# Fitting a minibinder to a gamma-glutamylcyclotransferase

The site on this gamma-glutamylcyclotransferase from Alicyclobacillus sp. SO9 posed a problem of mixed chemistry. Aliphatic side chains, aromatic rings and charges lay across its helices and loops, and a 76-residue helical binder had to cover the nonpolar surfaces while satisfying the polar groups among them.

Target sequence: MWVFVYGTLRSGESNHHVIQEDIVELEPGKVAGVLHDAGHFPYLVTSDSGCGYVTGDWVRIENDTALVKLDSLEGFKEAGYEFNHYDRVVLKDVESGRTGWGYIAGPRIRTAIYPAISSGDWKLLARKFENMNQICWR

Starting binder: MSEELERYRRIYLAIYAEALQLELDELRGLISEEDYREFAEEFRRKLAAADENDPEGIEELIKEAFRGLDELIESQ

Backbone model:
Amino acid sequence: MWVFVYGTLRSGESNHHVIQEDIVELEPGKVAGVLHDAGHFPYLVTSDSGCGYVTGDWVRIENDTALVKLDSLEGFKEAGYEFNHYDRVVLKDVESGRTGWGYIAGPRIRTAIYPAISSGDWKLLARKFENMNQICWR
Amino acid sequence: MSEELERYRRIYLAIYAEALQLELDELRGLISEEDYREFAEEFRRKLAAADENDPEGIEELIKEAFRGLDELIESQ
């Protein structure tokens, strides 16, 4: 199965290790949407009207337990659950036509309050936060 | 469940709580200062008192906070 990763799960990013041993293939990808900067992590909002593009990687995983790990990390319980942190949906690559899973902003997230990343590429932002476990409670 | 999956759940809950705090910060100029202080201070206090080894309790705090935030916004 294919999964589109665009933030902390990308190669060289803080959470790549979660699925690193499960990845059998990795290819550059691009999907239609807007990427929002929440500081330590991004939100993807899909668009069907060509409002922008998001750069990421398609990773191929053959282990069904890898998807369980991703769902736990992204806070996805099931389709339609109102408190999913991220929704797991089918995405389509705008260049290759590849389809697969991706994690977009959950239904309670007010993505409009977060700055849009004009490049659509999480890796093009300068970051000092290299470990999501460093997020402090306030 | 496995220790690994519980670790990932803790990471997700920390991130989700941060997202809620960011939304509160953005609302500060849009709701009364008194309402902001009451809601934000209560949520922060509950998070600080929460047991990080009790992810169910933390998740319930987050859900309660989102529902309370919806009500607060609608009352403006």
């Amino acid at each position: 199965m294919w999964v589109f990763v665009y933030g902390t799960l990308r190669s060289g990013e803080s959470n790549h290790h979660v699925i690193q041993e499960d990845i059998v293939e990795l290819e550059p990808g691009k999907v239609a949407g807007v990427l929002h900067d929440a500081g330590h992590f991004p939100y993807l909002v899909t668009s069907d009207s060509g409002c922008g593009y998001v750069t990421g990687d398609w990773v191929r995983i053959e282990n069904d337990t890898a998807l369980v790990k991703l769902d736990s990390l992204e806070g996805f319980k099931e389709a339609g659950y109102e408190f999913n942190h991220y929704d797991r949906v089918v995405l389509k690559d705008v260049e290759s036509g590849r389809t697969g899973w991706g994690y977009i902003a959950g239904p309670r997230i007010r993505t409009a309050i977060y700055p849009a990343i004009s490049s659509g590429d999480w890796k093009l932002l300068a970051r000092k936060f290299e470990n999501m476990n460093q997020i402090c409670w306030r | 469940m496995s220790e690994e999956l519980e670790r990932y759940r803790r990471i997700y809950l920390a991130i989700y709580a941060e997202a809620l705090q960011l939304e509160l910060d953005e609302l500060r100029g849009l709701i009364s200062e008194e309402d902001y202080r009451e809601f934000a201070e209560e949520f922060r206090r509950k998070l600080a008192a929460a047991d990080e080894n009790d992810p169910e309790g933390i998740e319930e705090l987050i859900k309660e906070a989102f529902r309370g935030l919806d009500e607060l916004i609608e009352s403006q």

All structures, and all judgments of whether binding rose, fell or held, were computed rather than measured. Each trial modified the best design so far, called the parent.

## 1. L13→A and Q21→R

With L13→A and Q21→R in place, predicted binding was far weaker than the parent's. Binder L13 had only grazed target W137, and neither new residue made steady contact. Binder A14 and I58 also lost their packing on W137, but these changes did not clearly explain so large a fall.

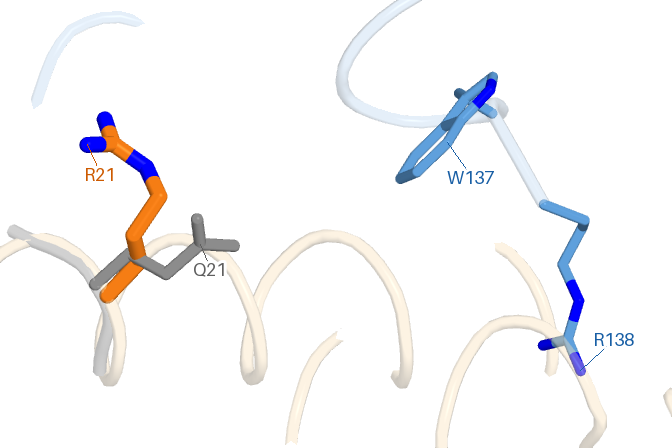
Q21→R near target W137 and R138, with the old side chain gray, the new one orange and target residues blue. In every panel, a dashed line is a polar contact in that particular model; the text counts only contacts that most of the models share.

## 2. E26→D and D70→L

In this binder, E26→D with D70→L sharply reduced predicted binding. Binder E26 had rested against target I113, while D70 formed salt bridges with target R108 and R110. Leucine cannot pair with arginine, a plausible cost, but the variant could not be placed reliably on the target.

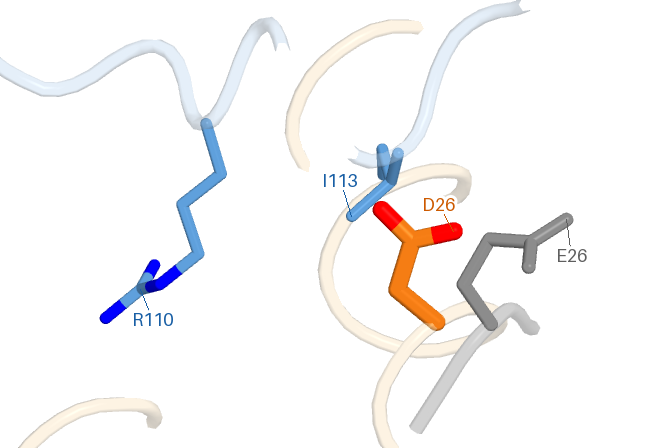
E26→D laid onto the parent's pose, near target R110 and I113.

## 3. E23→D and F66→I

The E23→D, F66→I variant was predicted to bind far more weakly than the parent. Binder E23 had touched target I113 and held R110 by a salt bridge and a backbone hydrogen bond, while F66 lay against target R108. The shorter aspartate may have fallen out of reach, though no dependable pose emerged to confirm this.

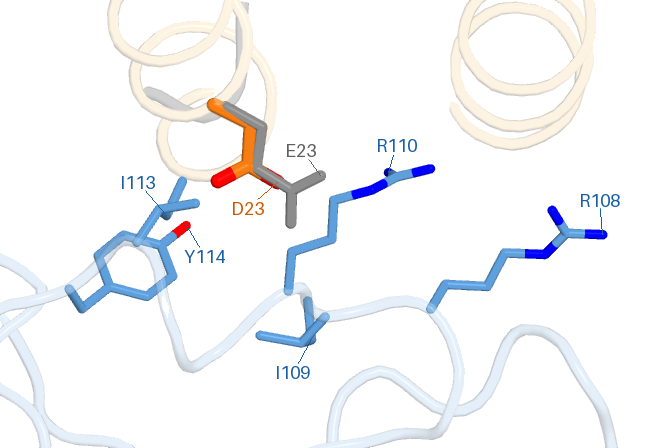
E23→D laid onto the parent's pose, near target R108, R110 and Y114.

## 4. R9→P and A14→E

The R9→P and A14→E substitutions reduced predicted affinity. Binder R9 had brushed target S72 and A14 had touched W137, but neither replacement made steady contact. The binder shifted, and its L5 left target V68 and K69. Proline, which lacks an amide hydrogen, may have disturbed the first helix.

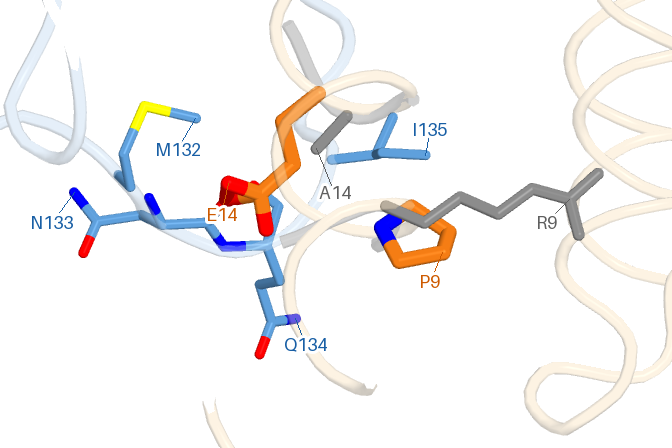
A14→E and R9→P, with the old binder laid onto the new pose, and target M132 to I135.

## 5. L5→Q and R7→K

With L5→Q and R7→K in place, modelled binding was weaker than the parent's. Binder L5 had nestled against target V68 and K69, and the polar glutamine lost that packing. Position 7 made no steady contact in either form, making the leucine's loss the likelier cause.

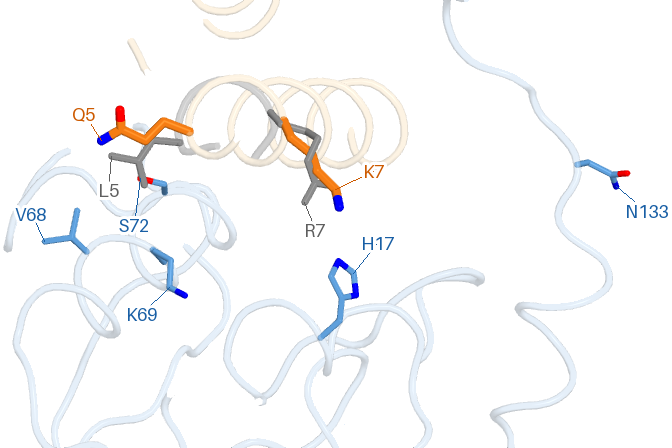
L5→Q and R7→K, with target residues including V68, K69 and S72.

## 6. Y12→W and R67→M

Together, Y12→W and R67→M reduced predicted binding. Binder W12 kept the tyrosine's contacts with target G75 and H85 but lost L73, and M67 scarcely reached target F83, where arginine had packed. The pose shifted, dislodging binder L5, perhaps to accommodate the larger ring.

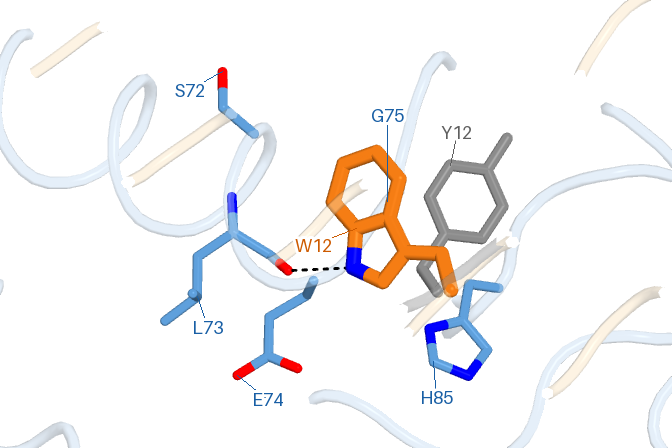
Y12→W near target L73, G75 and H85, with the old binder laid onto the new pose.

## 7. E23→N

The E23→N variant was predicted to bind far more weakly than the parent. Asparagine still touched target I113 and gained a hydrogen bond to Y114, but lost all contact with R110. This lone substitution suggested that glutamate's reach, its charge or both were needed there.

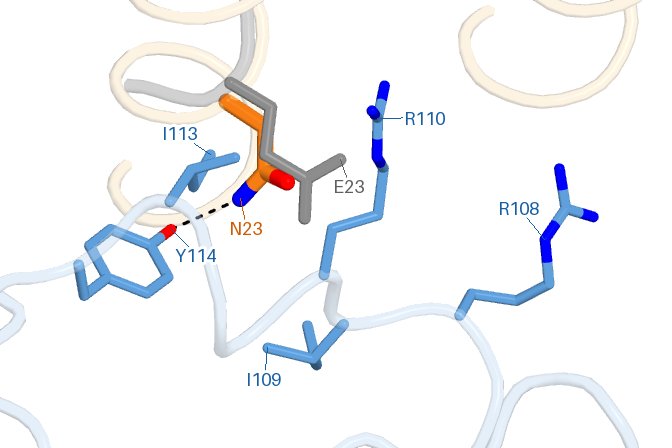
E23→N near target R110, I113 and Y114.

## 8. I15→L

The I15→L substitution enhanced predicted affinity, and the variant became the parent. Binder I15 had touched target F41, H85 and M132, whereas leucine touched only F41. The contacts therefore did not explain the gain, although leucine's greater preference for helices may have helped.

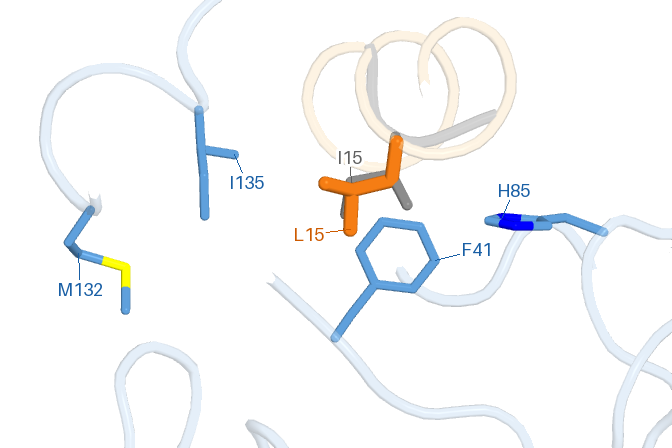
I15→L near target F41, H85 and M132.

## 9. Y8→F and L22→M

With Y8→F and L22→M in place, computed binding was weaker than the parent's. Binder position 8 still lay against target V18, K69, S72 and L73, and position 22 against Y114. The unchanged contacts left open whether the missing hydroxyl or the more flexible methionine was responsible.

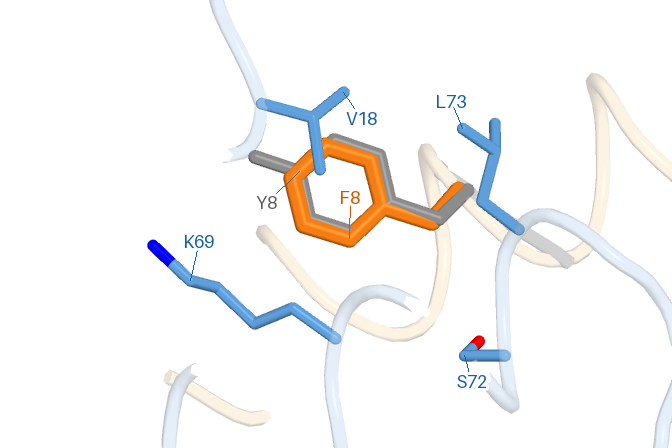
Y8→F among target V18, K69, S72 and L73.

## 10. I11→H and F66→L

In this binder, I11→H with F66→L boosted predicted binding, and both were carried forward. Binder H11 kept isoleucine's contact with target L73 and added a hydrogen bond to target N15. Binder L66 stayed against target R108, bonded to it through its own backbone and also reached F83. Either change could have supplied the gain.

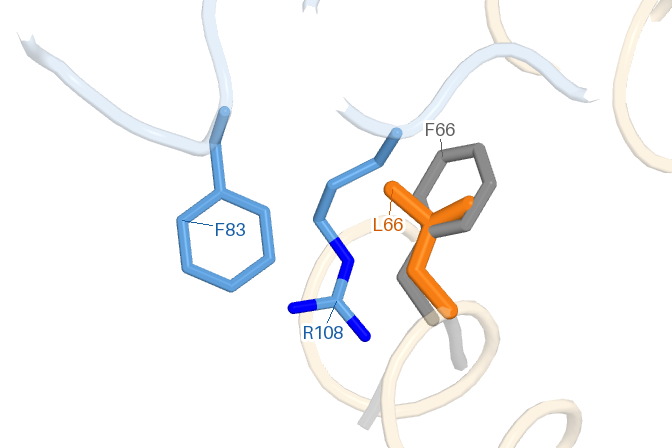
F66→L beside target F83 and R108.

## 11. E4→Y and L66→W

The E4→Y, L66→W variant was predicted to bind far more weakly than the parent. Binder Y4 packed on target K69, which glutamate had only grazed. Binder W66 touched target R108 and I109 but lost F83 and the backbone hydrogen bond, suggesting that the indole fitted poorly, though its effect was not isolated.

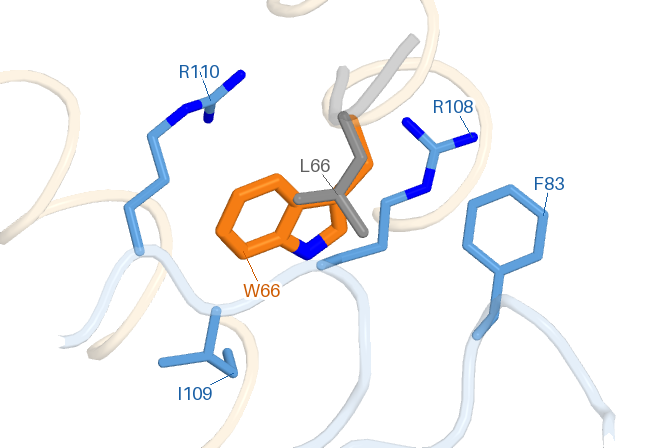
L66→W near target F83, R108 and I109.

## 12. L5→Q

The L5→Q substitution alone reduced predicted affinity. Glutamine merely skimmed target V68 and S72, where leucine had packed on V68 and K69. As in trial 5, binder Y12 also lost target H85. This end of the helix apparently needed a nonpolar anchor.

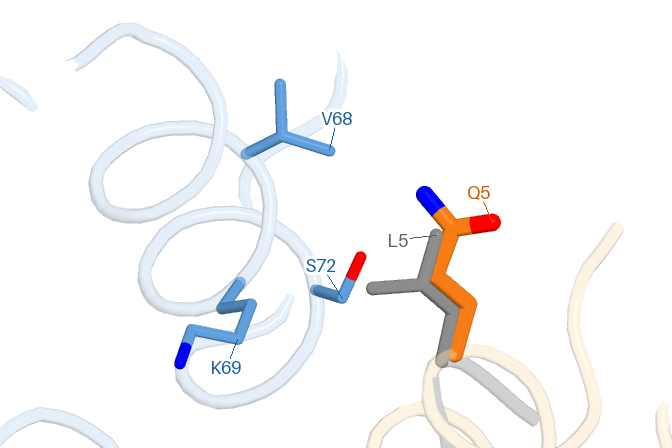
L5→Q near target V68, K69 and S72.

## 13. Y8→N and Y16→M

With Y8→N and Y16→M in place, predicted binding was far weaker than the parent's. Binder N8 traded the ring's broad packing for a hydrogen bond to the backbone of target L73. Binder M16 touched target R108, abandoning N84, H85, I109 and the hydrogen bond to F83's backbone. The pose shifted, suggesting that one or both tyrosines had held it in register.

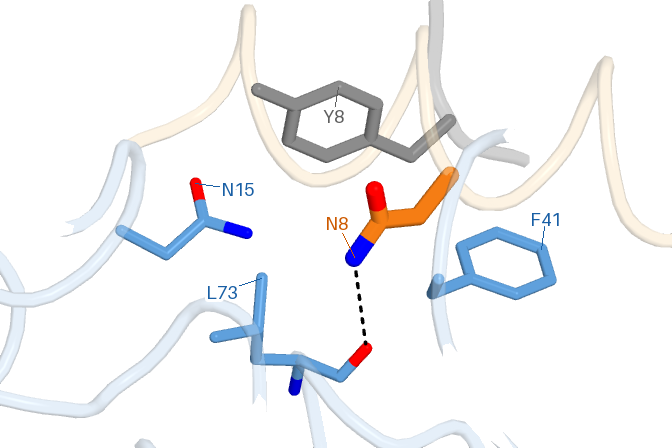
Y8→N with target N15, F41 and L73, and the old binder laid onto the new pose.

## 14. H11→F and L22→Y

Together, H11→F and L22→Y left predicted binding about the same, and the parent was retained. Binder F11 gave up the hydrogen bond to target N15 but packed on N15, L73, I135 and R138. Binder Y22 added target I113 to its contact with Y114. The wider packing may have offset the lost bond.

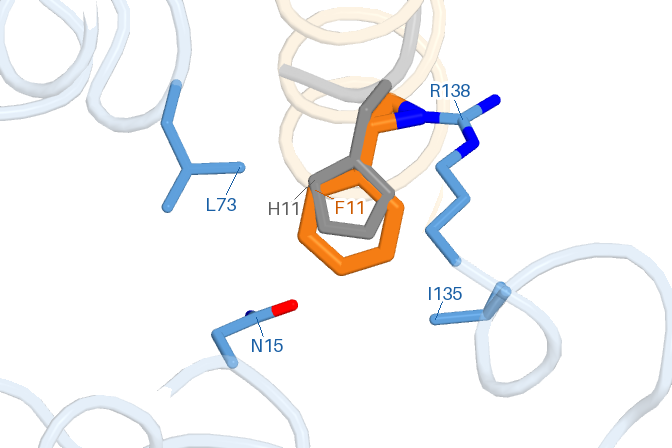
H11→F among target N15, L73, I135 and R138.

## 15. Y12→N and R67→D

The Y12→N, R67→D variant was predicted to bind more strongly and became the parent. Binder Y12 had lain against target E74, G75 and H85; the compact amide kept these contacts and hydrogen-bonded to H85 and the backbone of L73 and E74. Binder D67 exchanged packing on target F83 for a salt bridge with R108, despite the like charge of target E82 nearby. Both changes plausibly improved the polar match.

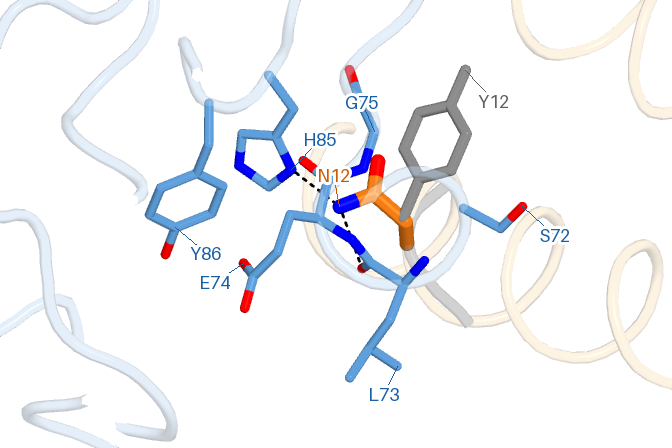
Y12→N near target L73, E74, G75 and H85.

## 16. N12→I and A19→F

The N12→I and A19→F substitutions reduced predicted affinity. Binder I12 touched target G75 and K77 but could not reproduce the amide's hydrogen bonds. Binder F19 lay on target H85, losing alanine's backbone bond to target Y114. Either loss could have caused the accompanying shift, which displaced binder L5.

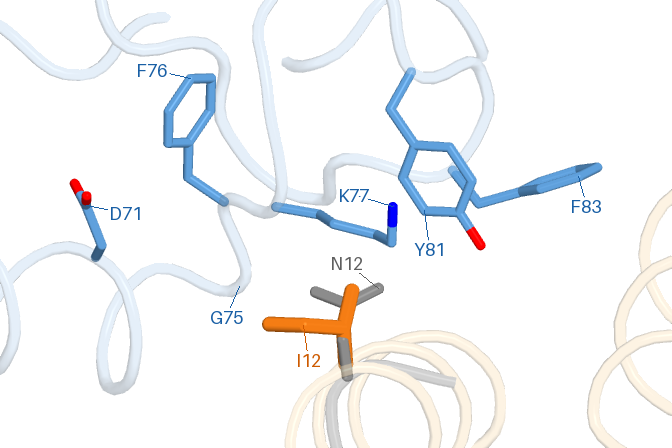
N12→I near target G75, F76 and K77, with the old binder laid onto the new pose.

## What this target wants from a binder

The best design came from trial 15 and carried I11→H, Y12→N, I15→L, F66→L and R67→D. Its interface was modelled with confidence, and its predicted binding far exceeded that of the starting binder.

Final binder: MSEELERYRRHNLALYAEALQLELDELRGLISEEDYREFAEEFRRKLAAADENDPEGIEELIKEALDGLDELIESQ

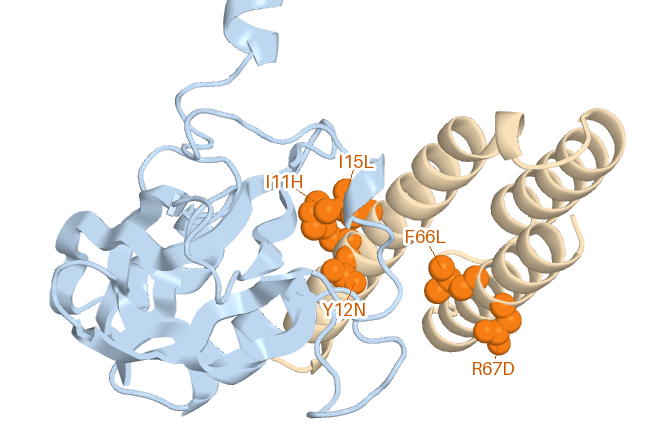
The final complex, with the target pale blue, the binder pale orange and the changed side chains as orange spheres.

The clearest evidence came from single substitutions, where the predictions favored binder L5 against target V68 and K69, L15 against target F41, and E23 against target R110.

Paired substitutions gave less certain guidance. The predictions favored tyrosines at binder positions 8 and 16, and a small amide at 12 to satisfy target H85 and the nearby backbone. They also favored leucine at 66, against target F83 and R108, and aspartates at 67 and 70, facing the target's arginines. Positions 11 and 22 tolerated aromatic rings when changed together.

The predictions disfavored polar glutamine at binder position 5 and shorter side chains at 23. More tentatively, they disfavored proline in the first helix, bulky rings at 12, 19 or 66, and loss of the charge at 70.